# Changes to an antibody Fv modeled against a RelE/ParE family toxin

The target was a type II toxin-antitoxin system RelE/ParE family toxin from an unclassified Butyrivibrio.

Target sequence: MDNYQIVMTPRARFELEEAFVAILELSASLDIAENYIDSIKNAVDQLSAFPKRGRIRERGEFAGKGYREIYIKEYTVIYRINEQALQIQIVAIKPSSIK

Starting Fv, with VH and VL each numbered sequentially: VH: DVKLQESGGGLVQPGGSLKLSCAASGFTFSDYFMSWVRQTPEKRLEWVAYIEDDPGRTYYPDTVKGRFTISRDNAKNTLYLQMNSLKEDTAMYYCARYNTQDPRGFDMDVWGAGTTVTVSS VL: DIQMTQSPSSLSASLGGKVTITCKASQDIVYYLAWYQHKPGKGPRLLIHYASILAPGIPSRFSGSGSGRDYSFSISNLEPEDIATYYCLQTFKGFTFGGGTKLEIK

All structures and effects on binding were computed, and none has been tested experimentally.

## Round 1: VH F33L

VH F33, in CDR-H1, lay against K52 in a target loop. With leucine there, the variant showed a predicted gain in affinity and became the template for further changes.

L33 kept the K52 contact. VH Y59 moved its hydrogen bond from the backbone of target F50 to that of A49, and VH W47 lost contact with F50. A smaller side chain may have fitted better beside the lysine.

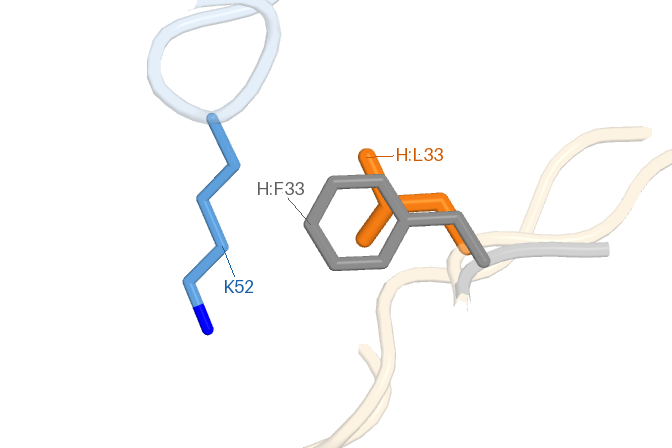
VH F33L beside target K52, with the old side chain in gray, the new one in orange and the target in blue. Each close-up shows one of several predicted models, with close polar atoms joined by dashes; a bond that most other predictions lack is treated as absent in the text.

## Round 2: VH F106L + VL Y31R + VL Y50K

VH F106 contacted target F50 and R53. VL Y31 rested on target K73, and VL Y50 hydrogen-bonded to that residue's backbone. The predicted verdict was an impaired binder, and the template was retained.

L106 kept both partners, but R31 found no stable contact and K50 only grazed target Y71. VL V30 also lost K73. Replacing two tyrosines with positive side chains near a lysine probably contributed.

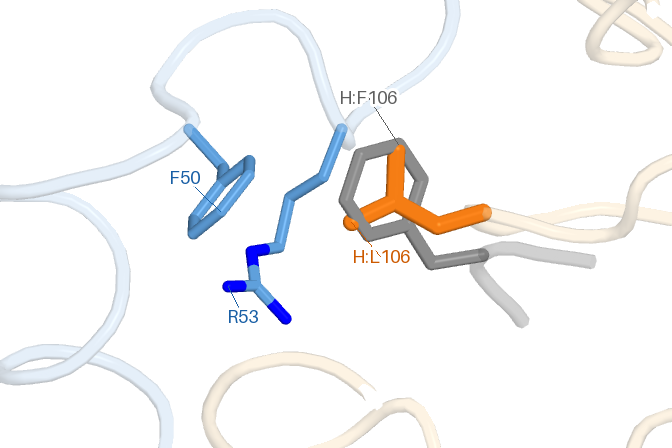
VH F106L with target F50 and R53.

## Round 3: VL Y50L + VL T91S

VL Y50 bonded to the target K73 backbone, and the backbone of VL T91 to target R53. Predicted binding was judged far worse than the template's, and both changes were dropped.

S91 preserved the backbone bond, whereas L50 made no lasting contact. Loss of the tyrosine was the likelier cause, as in round 2, although it was never tested alone.

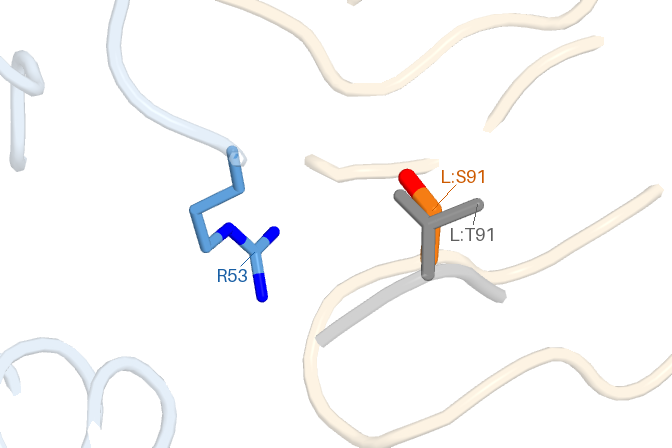
VL T91S with target R53.

## Round 4: VL K93S

VL K93, in CDR-L3, leaned on Q46 in a target helix. The serine variant was predicted to bind about as well as the template, which stayed in place.

S93 hydrogen-bonded to Q46, apparently an even trade for the lysine's packing.

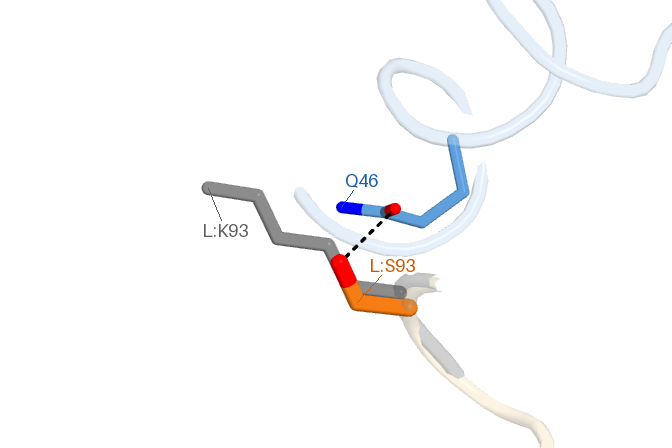
VL K93S with target Q46.

## Round 5: VL G94S

VL G94 made only marginal contact with target F50. Carrying serine, the binder was expected to bind much like the template, and the change was not kept.

S94 remained just as peripheral, which probably explained its small effect.

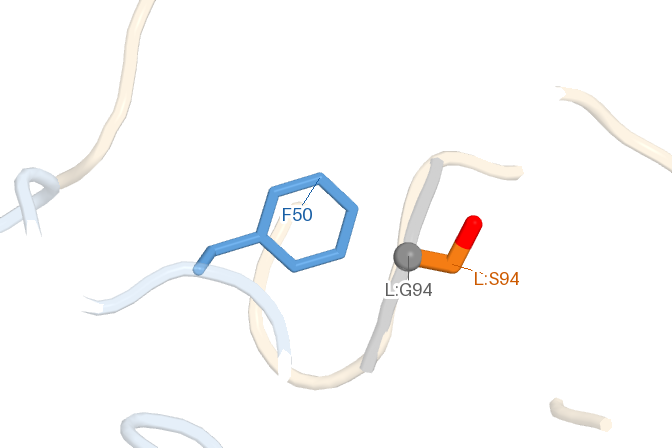
VL G94S with target F50.

## Round 6: VH L33Y + VH T100S + VH F106L

VH L33 contacted target K52, VH T100 brushed K52 and R55, and VH F106 sat against F50 and R53. The combination gave a predicted loss in affinity and was set aside.

Y33 kept K52 and added a hydrogen bond to its backbone, while S100 only brushed R55. L106 lost F50, and VH Q101 lost its backbone bond to target R55. These losses may have outweighed the new bond.

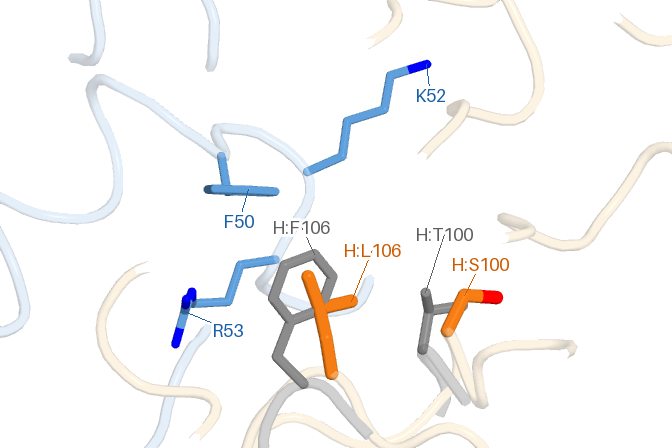
VH F106L and VH T100S with target F50, K52 and R53.

## Round 7: VH Y50F + VH E52Y + VH R57H

In CDR-H2, VH Y50 contacted target F50, VH E52 lay along target K52, and VH R57 hydrogen-bonded to target Y4. The modeled result was a greatly impaired binder, so the template stood.

VH F50 kept its contact, Y52 covered target P51 and K52, and H57 bonded to target D2 instead of Y4. Removing a negative charge beside K52 and losing the arginine's reach were both plausible causes.

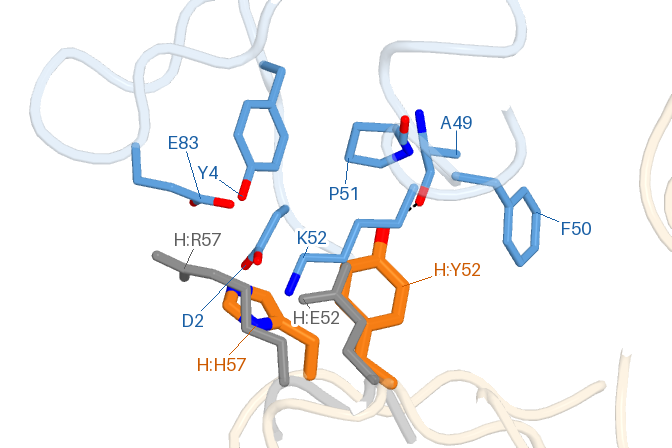
VH R57H and VH E52Y with target D2, Y4, A49 to K52 and E83.

## Round 8: VH T100Y + VL F95T

VH T100 skirted target K52 and R55, while VL F95 packed against target F50. Computed binding was far worse than the template's, and neither change was retained.

Y100 stayed marginal and T95 had no stable partner. VL G94 gained a backbone bond to target Q46, but VL D28 and F92 lost their bonds to target S39 and R53. Threonine was probably too small and polar to cover F50, although crowding by Y100 could not be excluded.

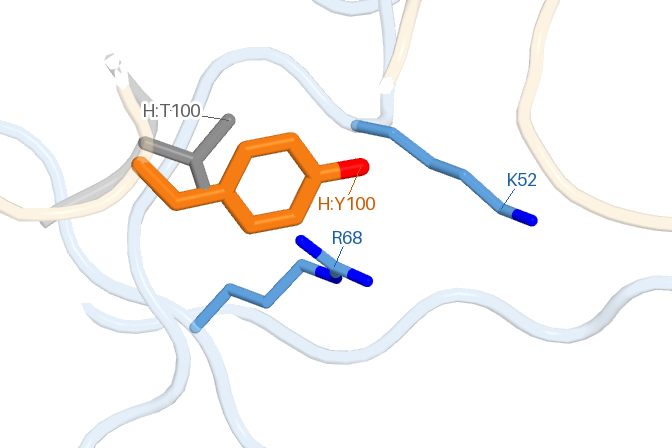
VH T100Y with target K52 and R68.

## Round 9: VH L33E

VH L33, introduced in round 1, rested on target K52. With glutamate, the variant was essentially no different from the template in predicted binding, so leucine remained.

E33 lay against K52 without forming a salt bridge. VH W47 and Y59 regained their original contacts with target F50, suggesting that their shift had not driven round 1. Avoiding an aromatic ring at VH 33 seemed to matter more than charge.

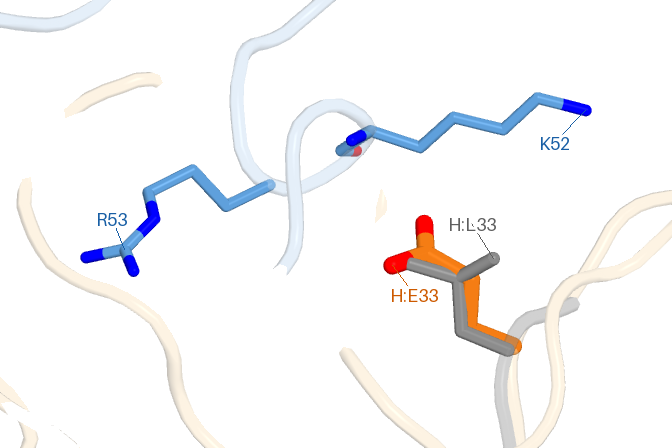
VH L33E with target K52 and R53.

## Round 10: VH D102S + VH P103A + VL Y32F

In CDR-H3, VH D102 grazed target R55. VH P103 contacted R55 and the target strand from E69 to Y71, pairing backbones with Y71. VL Y32 bonded to the Y71 backbone and touched target I72. Carrying all three changes, the binder was predicted to bind better and became the template.

S102 remained peripheral, and A103 kept R55, Y71 and the backbone pairing. F32 gave up the hydrogen bond and settled on target I70. A better hydrophobic fit or a less constrained loop may have helped, but the contacts offered no clear explanation.

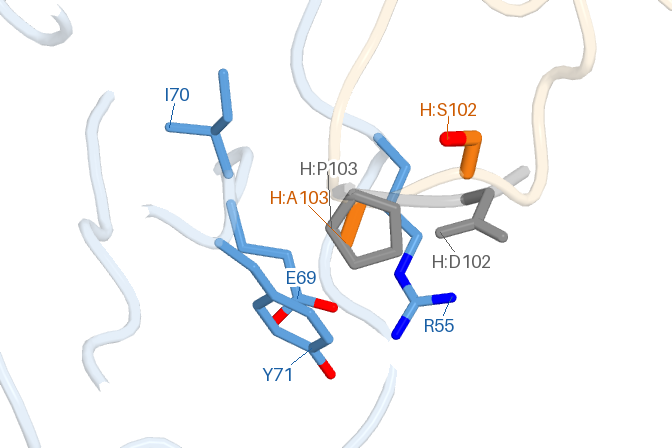
VH P103A and VH D102S with target R55, E69, I70 and Y71.

## Round 11: VH Y50F + VH D53W + VH T100Y

VH Y50 contacted target F50, VH D53 formed a salt bridge with target K52, and VH T100 lightly touched target R55. The variant showed a large predicted loss in affinity and was discarded.

Its pose was too uncertain to assign contacts. Tryptophan could not have kept the salt bridge, but Y50F and T100Y had each appeared in an earlier steep decline, so the cause remained open.

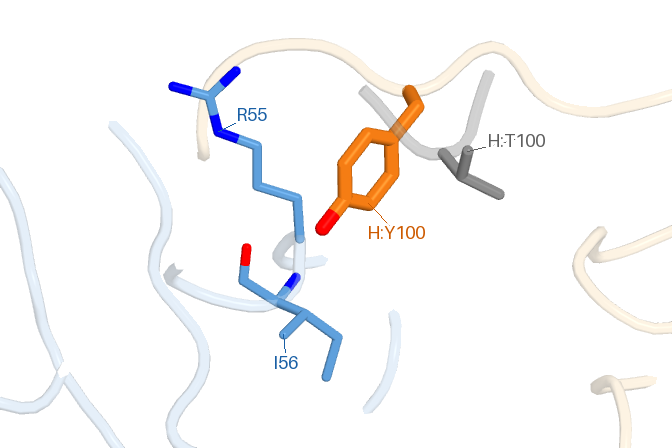
VH T100Y with target R55 and I56, the variant superimposed on the earlier design's pose.

## Round 12: VL F95I

VL F95 was one of several residues around target F50. The isoleucine variant was predicted to be a roughly equivalent binder, and the template was unchanged.

I95 kept the contact, and VH Y59 regained its bond to the F50 backbone. Together with round 8, this suggested that VL 95 needed hydrophobic bulk but not necessarily a ring.

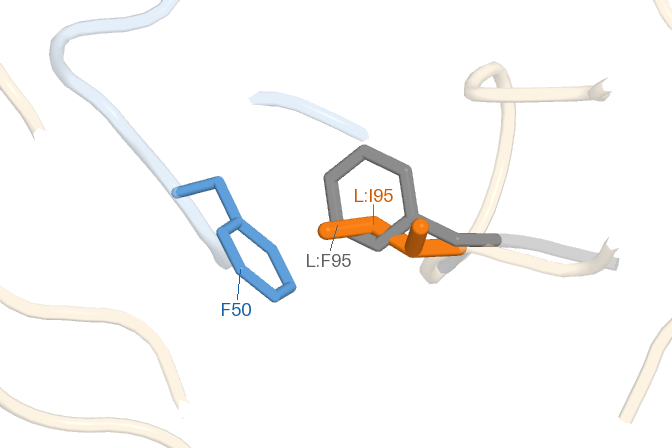
VL F95I with target F50.

## Round 13: VH R104Y + VH F106Q

VH R104 lay on target Y71, and VH F106 contacted target F50 and R53. Predicted binding was judged better, and the variant became the template.

Y104 and Q106 kept those partners. VL Y50 gained packing and a hydrogen bond with target Y71, on its backbone, and VH Y59 bonded to the F50 backbone. Tyrosine removed a positive charge near a basic surface, and glutamine may have suited R53 while still reaching F50. Their contributions were not separated.

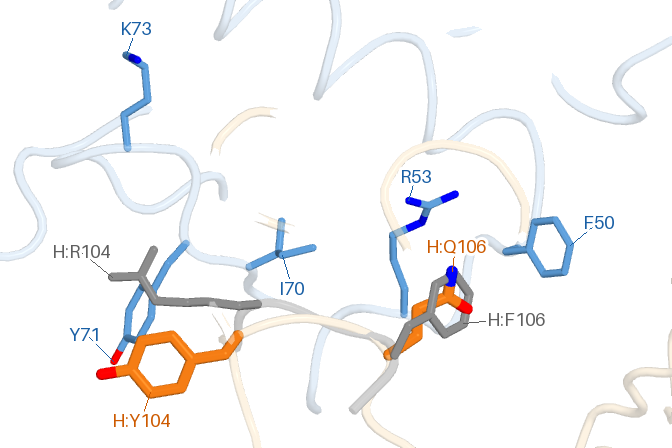
VH F106Q and VH R104Y with target F50, R53, I70, Y71 and K73.

## Round 14: VH Y50L

VH Y50 packed against target F50. The leucine variant was a weaker predicted binder than the template and was not adopted.

L50 still reached F50, but its neighbors rearranged. VH L33 moved from target K52 to F50, which VH Y98 also gained and VH W47 lost. VH R57 no longer packed on target Y4. The tyrosine probably helped organize this pocket.

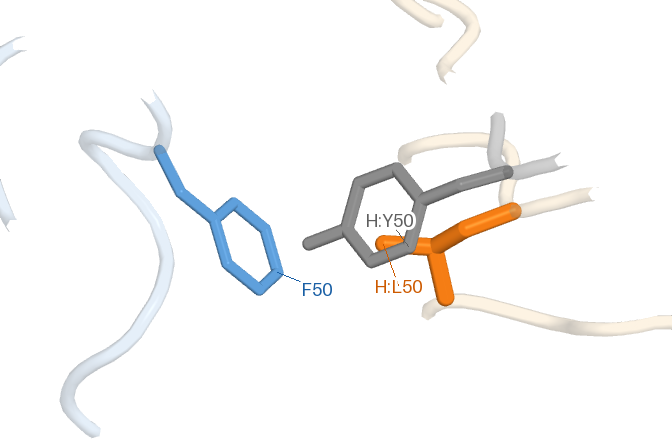
VH Y50L with target F50.

## Round 15: VH Y59F + VH S102Q

VH Y59 covered target A49 and F50 and hydrogen-bonded to the F50 backbone. VH S102 skimmed target R53 and R55. Carrying both changes, the binder was expected to bind far worse, and the template was kept.

F59 retained the packing but lacked the hydroxyl for the bond, and Q102 stayed marginal. VH W47 lost target F50, and VL Y50 lost its bond to target Y71. The missing hydroxyl may have contributed, though regaining this bond in round 12 had brought no clear benefit.

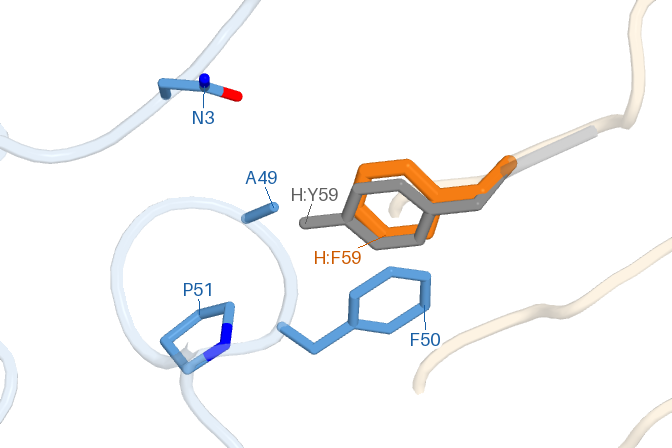
VH Y59F with target N3, A49, F50 and P51.

## Final design

The best design came from round 13 and carried VH F33L + VH D102S + VH P103A + VH R104Y + VH F106Q + VL Y32F. It was predicted to bind far better than the starting Fv, with a confidently modeled interface.

Final sequence: VH: DVKLQESGGGLVQPGGSLKLSCAASGFTFSDYLMSWVRQTPEKRLEWVAYIEDDPGRTYYPDTVKGRFTISRDNAKNTLYLQMNSLKEDTAMYYCARYNTQSAYGQDMDVWGAGTTVTVSS VL: DIQMTQSPSSLSASLGGKVTITCKASQDIVYFLAWYQHKPGKGPRLLIHYASILAPGIPSRFSGSGSGRDYSFSISNLEPEDIATYYCLQTFKGFTFGGGTKLEIK

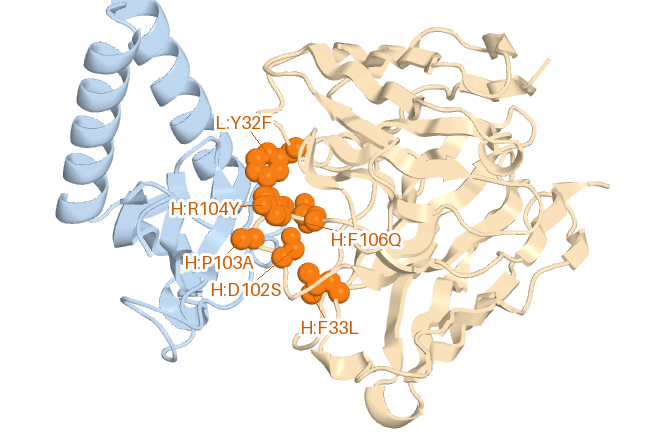
The final complex, with the target in pale blue, the binder in pale orange and the changed side chains as orange spheres.

## What the predictions favored

Around target F50, the predictions favored tyrosines at VH 50 and 59 and a sizeable hydrophobic residue at VL 95. Near target K52, they favored leucine or glutamate at VH 33, with VH E52 and D53 retained. VH R57 reached target Y4 and E83.

At target I70 and Y71, the favored set was VH A103 with its backbone pairing, VH Y104 and VL F32, alongside VH Q106 at F50 and R53. VL Y31 and Y50 held target K73, and VL F92 covered the helix at N42, A43 and Q46. VL 93 and 94 tolerated serine without predicted benefit.

The predictions disfavored leucine at VH 50. With less certainty, because these changes came in combinations, they also argued against replacing VL Y50, adding positive charge near target K73, removing acids near K52, dropping the hydroxyl at VH 50 or 59, and using tyrosine at VH 100, leucine at VH 106 or threonine at VL 95.